Interviewer: The binder covers a mostly helical surface, with acidic side chains beside aromatic and nonpolar ones, on a HEPN domain-containing protein from Thermogemmatispora.

The target sequence is: MSLKQVQYAEKRMRKLWRDMVVAGERGASSVELERLYDAYSLALQCYLRCYEAYCREVAGIDVHRCA

The starting nanobody is: QVQLVESGGALVQPGGSLRLSCAASGFTVRTSHLRWYRQAPGKEREWVATISEGGIFIAYEDSVKGRFTISRDDARNTVYLQMNSLKPEDTAVYYCAKRNYDPSTGRSALSWGQGTQVTVSS

The predicted pose of the binder on its target:
Amino acid sequence: MSLKQVQYAEKRMRKLWRDMVVAGERGASSVELERLYDAYSLALQCYLRCYEAYCREVAGIDVHRCA
Amino acid sequence: QVQLVESGGALVQPGGSLRLSCAASGFTVRTSHLRWYRQAPGKEREWVATISEGGIFIAYEDSVKGRFTISRDDARNTVYLQMNSLKPEDTAVYYCAKRNYDPSTGRSALSWGQGTQVTVSS
């Protein structure tokens, strides 16, 4: 897992959070907001797994010290 | 391994209340993204409510807002749907579902319970 892959996952996660906030501000439906939150939560899980893998395997760092 | 068992469905009069339970095993509800769905006869299954990981996001379908409340009991590993002011249009089989994420494919999928029947009738 490269640092660039971790940074990409972080940027994607942050974009999805912003999309959800913007949709909420414009009065999006409950169905749309739930769908956007679902996408954000999956992107968060992807980012966390990418970050953990980078710390463990590529950087040679114990996961606990990297968190 | 992942199991969801719904209970508490009953016949009730309009205006009545019910609490549905979703007993979970094979995973921890506190750290999971869980939903209630319902399916009326001849209709597609529709989303009703969500409680996310840690309870940080809770949402309801518009027709049930203010009447239904999703909650959880982490000690019992159980999710609830408190349904108040029930209407005939709430008649359906109610399903609990867990959103799963497969990091190897990047896809999500739902694990479903068997459902519990709620009937709102005079």

Numbering runs sequentially along each chain. How does the nanobody sit?

Designer: Its framework lies against target Ser30, Val31 and Glu34. Loops CDR1 and CDR2 gather around target Glu34, Tyr37 and Asp38, and CDR3 follows the helix to Arg49. All structures and outcomes here are computed, not measured, and may be mistaken.

Interviewer: With that design as the reference, take Gly54Tyr + Pro103Val + Gly106Tyr. Neither glycine has a steady contact, and the proline rests on target Arg49. What happens?

Designer: The mutant scores below the reference and is dropped. Val103 reaches target Gln45, Cys46 and Arg49, Tyr106 meets Cys46, and Tyr54 finds no lasting partner. Binder Arg99 and Ser108 lose target Leu42, which may outweigh the gains, but no single mutation can be blamed.

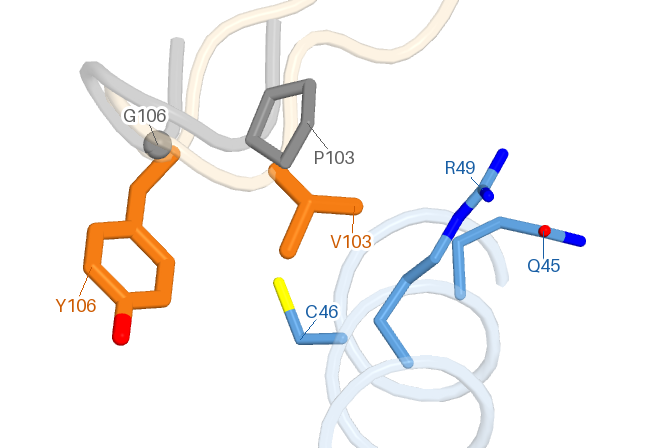
Pro103Val + Gly106Tyr, with old side chains gray, new ones orange, and target Gln45, Cys46 and Arg49 blue. Dashes in these pictures mark polar contacts in a single prediction; only those that persist from model to model count as bonds in the text.

Interviewer: In CDR2, Phe57 lies against target Glu34 and Tyr37. What about Phe57Asn?

Designer: It scores far below the reference, with no reliable placement on the target. A small polar amide probably cannot replace the ring's broad nonpolar face.

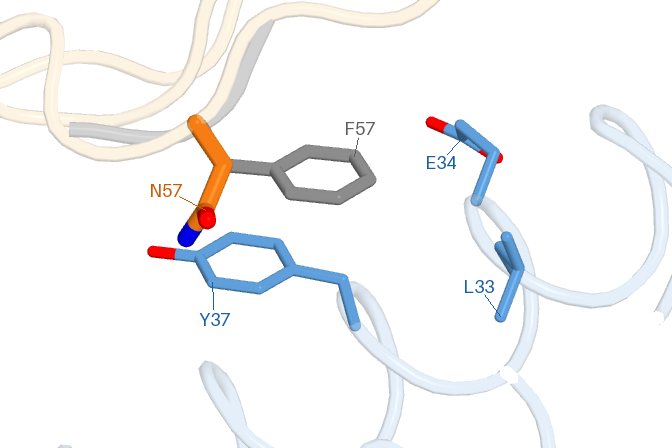
Phe57Asn beside target Leu33, Glu34 and Tyr37.

Interviewer: Gly106Tyr + Arg107Ser + Ala109Ser changes CDR3 positions that have no steady contact. How does it fare?

Designer: It scores above the reference and replaces it. Tyr106 lies across target Arg12, Leu42, Ala43 and Cys46, Ser107 grazes Leu42, and Ser109 has no regular partner. Binder Tyr101 gains a hydrogen bond to target Asp38. Covering that largely nonpolar patch plausibly helps, though the mutations arrive together.

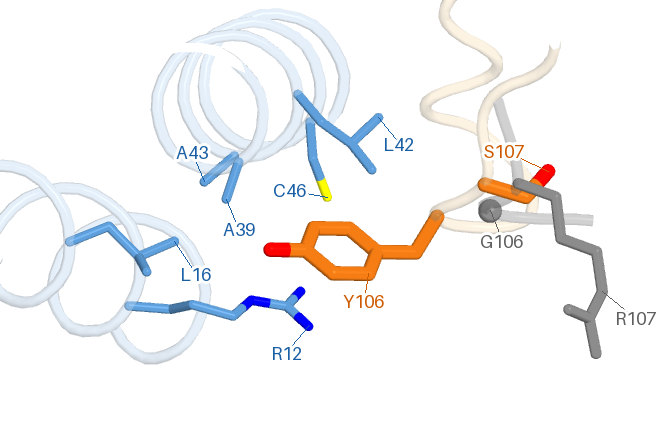
Gly106Tyr + Arg107Ser near target Arg12, Leu42, Ala43 and Cys46.

Interviewer: Arg35, in CDR1, forms salt bridges with target Glu34 and Asp38. What does Arg35Trp do?

Designer: That mutant falls far below the reference, and its position is uncertain. The likely cause is a bulky neutral ring where two carboxylates had a positive partner.

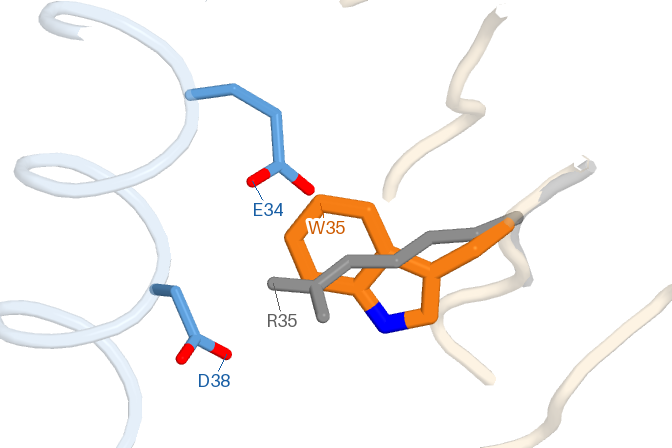
Arg35Trp with target Glu34 and Asp38.

Interviewer: Consider Phe57Met + Pro103His + Tyr106Leu. On the target, the phenylalanine now touches Leu33, Glu34 and Tyr37, the proline touches Gln45, Cys46 and Arg49, and the tyrosine covers the patch around Ala43.

Designer: The combination scores far below the reference and gives no dependable complex. Losing two aromatic faces could explain it, but their effects cannot be separated from the histidine's.

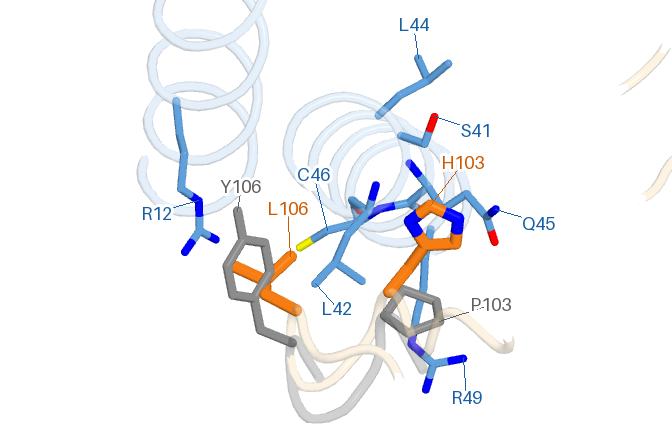
Pro103His + Tyr106Leu near target Arg12, Leu42, Gln45, Cys46 and Arg49.

Interviewer: And Ser107Gly, where the serine brushes target Leu42?

Designer: It comes in below the reference, so serine stays. Gly107 makes no steady contact, and binder Tyr101 loses target Asp38 and Ser41, while binder Arg99 picks up Ser41 and Leu42. Glycine's flexibility may let the loop settle less favorably.

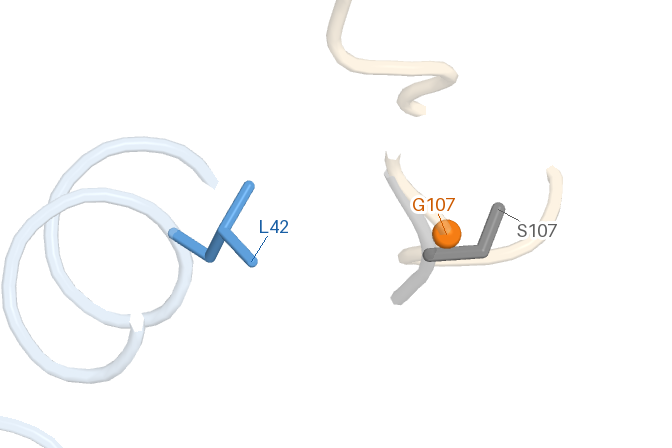
Ser107Gly next to target Leu42.

Interviewer: What of Pro103Leu alone, at the contact with target Gln45, Cys46 and Arg49?

Designer: It scores about level with the reference, which keeps proline. Leucine touches the same residues, while hydrogen bonds elsewhere are both gained and lost. Proline's rigid ring seems dispensable here.

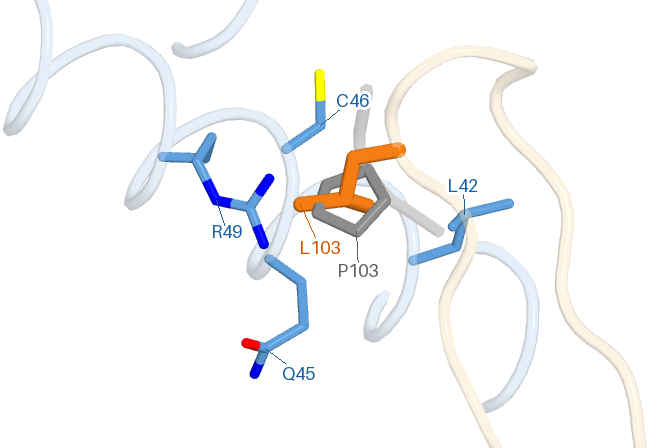
Pro103Leu with target Leu42, Gln45, Cys46 and Arg49.

Interviewer: Phe57Tyr adds a hydroxyl to the ring lying on target Leu33, Glu34 and Tyr37. Where does that land?

Designer: Far below the reference, without a trustworthy pose. The hydroxyl may crowd the site or be buried without a partner, though no contacts are available to confirm this. Together with the asparagine result, it suggests a preference for a nonpolar ring.

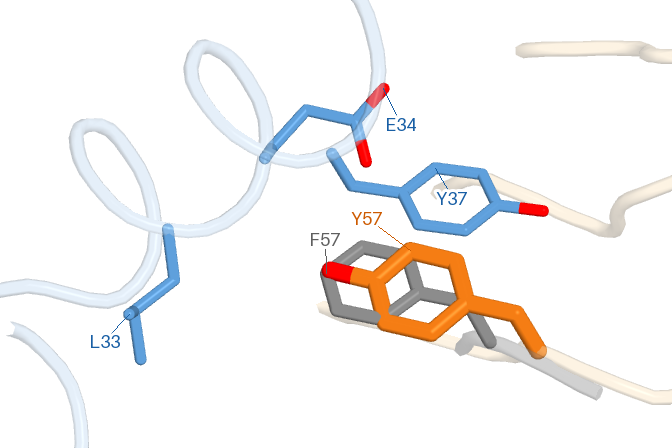
Phe57Tyr beside target Leu33, Glu34 and Tyr37.

Interviewer: Tyr106Ala trims the side chain covering target Arg12, Leu42, Ala43 and Cys46. What follows?

Designer: The mutant scores below the reference. Alanine has no lasting contact with the patch, and binder Tyr101 again loses target Asp38 and Ser41. This isolates the tyrosine's contribution, which probably comes from the surface its ring covers.

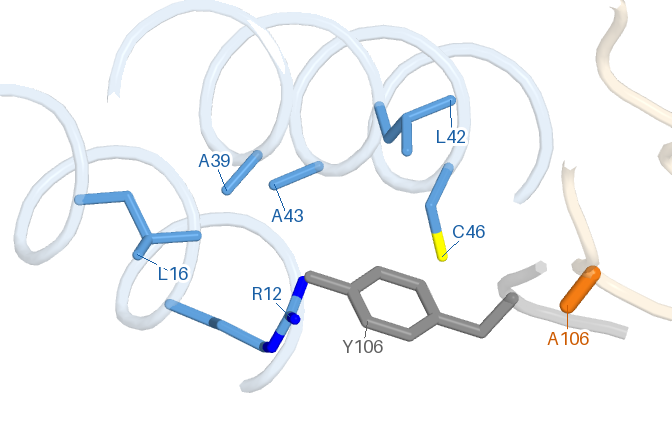
Tyr106Ala near target Arg12, Leu42, Ala43 and Cys46.

Interviewer: In CDR3, Tyr101 hydrogen-bonds to target Asp38 and leans on Ser41, Leu42 and Gln45. How about Tyr101Asn?

Designer: The two score about the same, and the reference stands. Asn101 still touches target Leu42 and Gln45 and hydrogen-bonds to the latter, while binder Glu53 and Arg99 gain bonds to target Ser41. These may offset the missing ring and its bond.

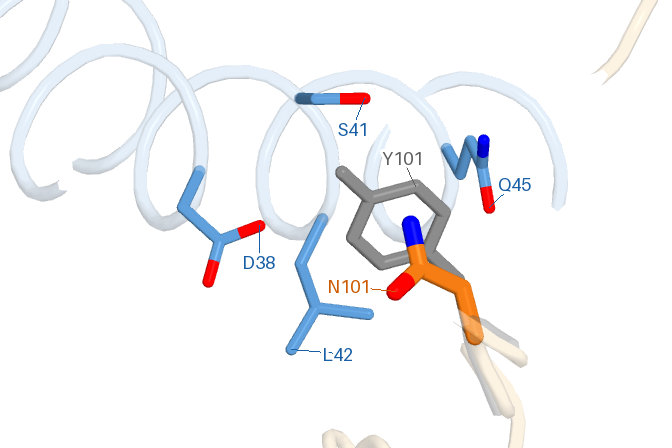
Tyr101Asn with target Asp38, Ser41, Leu42 and Gln45.

Interviewer: Ile56, in CDR2, only skims target Tyr37. What does Ile56Leu give?

Designer: A mutant that scores below the reference. Leucine skims the same residue, so the contacts do not explain it. Isoleucine's branching near the backbone might help shape the loop.

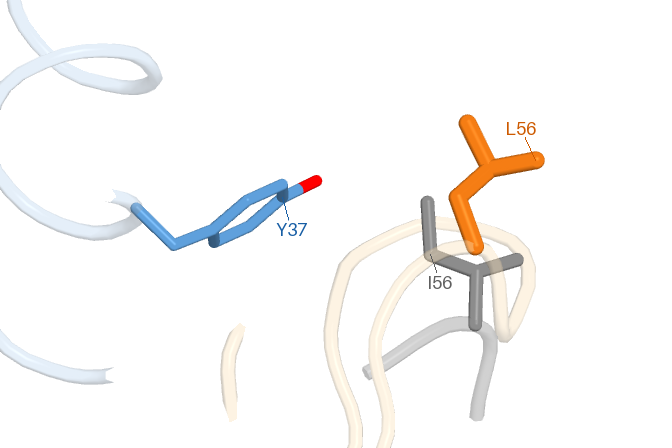
Ile56Leu next to target Tyr37.

Interviewer: His33, in CDR1, hydrogen-bonds to target Glu34 and rests on Tyr37. And His33Tyr?

Designer: This scores above the reference and is carried forward. Tyr33 keeps both interactions and also reaches target Asp38. Binder Ser52 and Glu53 lose hydrogen bonds to target Tyr37, but Glu53 gains one to target Gln45, and binder Arg99 bonds to target Ser41 and the Asp38 backbone. The larger ring probably fills the space along the helix more fully.

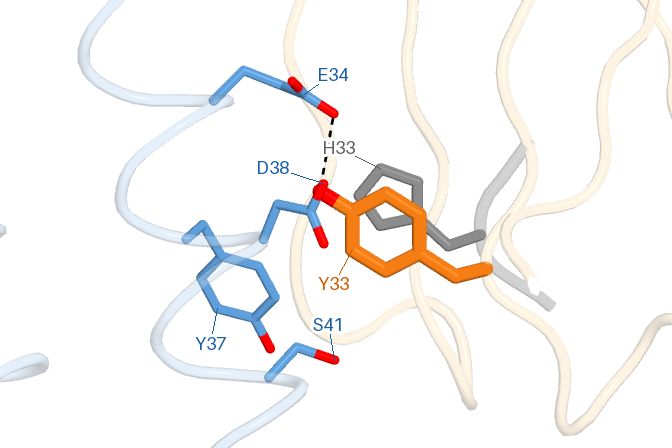
His33Tyr with target Glu34, Tyr37, Asp38 and Ser41.

Interviewer: Take Tyr33Leu + Ala59Ser + Arg99Ala. Besides that tyrosine, it changes a CDR2 alanine grazing target Glu34, and the CDR3 arginine that pairs with target Asp38, bonds to Ser41 and touches Leu42.

Designer: It scores far below the reference, and no convincing arrangement emerges. Removing both a ring and a positive charge from the acidic patch is a likely cause, but each mutation's share is unknown.

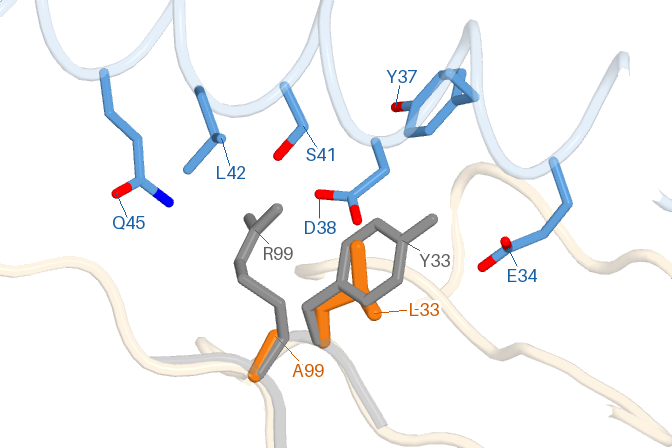
Tyr33Leu + Arg99Ala near target Glu34, Tyr37, Asp38, Ser41 and Leu42.

Interviewer: Binder Tyr101 now touches target Leu42, Gln45 and Arg49. What happens with Tyr101Phe?

Designer: The mutant scores above the reference and takes its place. Phe101 stays on target Leu42 and Gln45 with no added contact to explain the gain. The hydroxyl no longer had a hydrogen bond to the target, so removing it may lower the cost of shedding water.

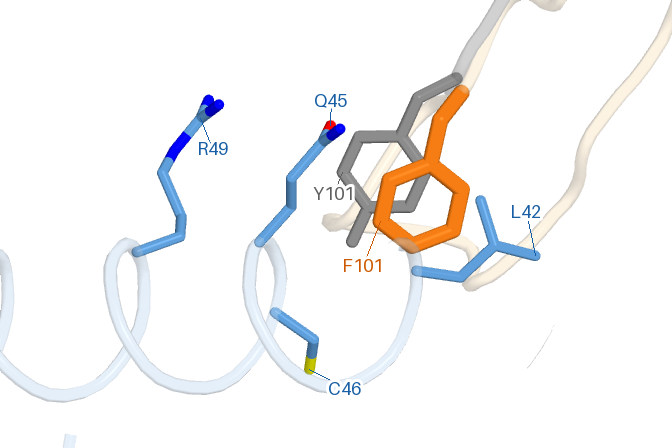
Tyr101Phe beside target Leu42, Gln45, Cys46 and Arg49.

Interviewer: How does Arg35His do, at the salt bridges to target Glu34 and Asp38?

Designer: It lands far below the reference, with no secure placement. Histidine is shorter and mostly neutral. As with tryptophan, the inference is that this site needs arginine's charge and reach.

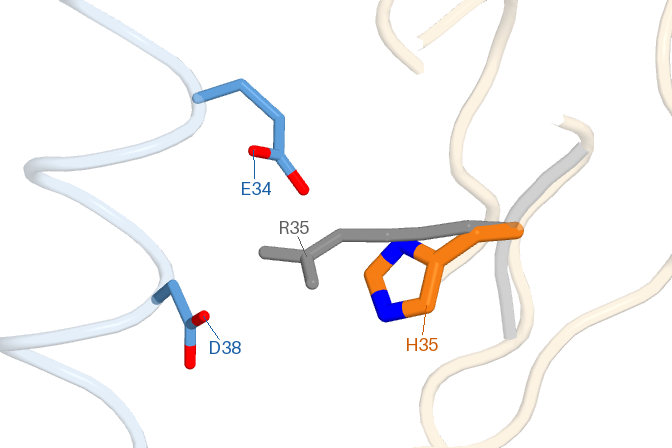
Arg35His with target Glu34 and Asp38.

Interviewer: Binder Tyr33 bonds to target Glu34 and now lies on Tyr37, Asp38 and Ser41. What about Tyr33Gln?

Designer: It scores far below the reference, leaving the pose unresolved. Glutamine can donate a hydrogen bond, so the flat ring shared by histidine and tyrosine is probably what it lacks.

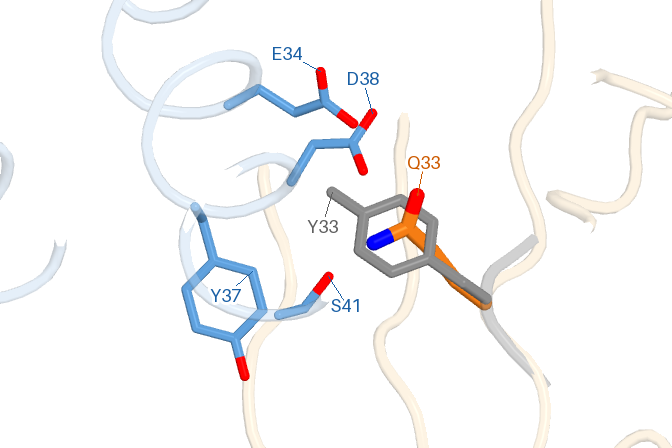
Tyr33Gln near target Glu34, Tyr37, Asp38 and Ser41.

Interviewer: Which design comes out best overall?

Designer: The one carrying His33Tyr + Tyr101Phe + Gly106Tyr + Arg107Ser + Ala109Ser. It scores far above the start, and its interface is predicted with confidence.

Its sequence is: QVQLVESGGALVQPGGSLRLSCAASGFTVRTSYLRWYRQAPGKEREWVATISEGGIFIAYEDSVKGRFTISRDDARNTVYLQMNSLKPEDTAVYYCAKRNFDPSTYSSSLSWGQGTQVTVSS

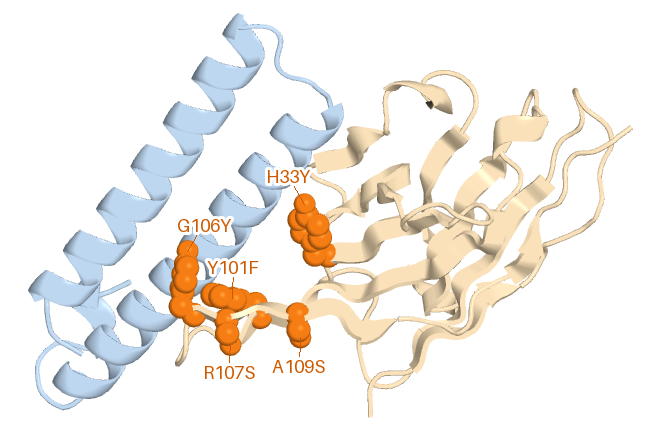
The whole final complex, with the target pale blue, the binder pale orange, and side chains that differ from the start as orange spheres.

Interviewer: So what does this target want from a binder?

Designer: The predictions favor positive charge at target Glu34 and Asp38, supplied by binder Arg35 and probably Arg99, which is never changed alone. Around that pair they favor aromatic rings on the binder: tyrosine at 33 to combine packing with a hydrogen bond, phenylalanine at 57 against target Tyr37, phenylalanine at 101 on target Leu42 and Gln45, and tyrosine at 106 over the patch around target Ala43. Binder Trp47, Tyr60, Asp62 and Lys65 meet target Ser30, though no mutant tests them.

Binder position 103 tolerates leucine, and asparagine does about as well as tyrosine at 101. For predicted binding, avoid removing the charge at 35, adding polarity at 57, or losing the rings at 33 and 106. Even lightly touching positions deserve care, since the predictions prefer isoleucine to leucine at 56 and serine to glycine at 107.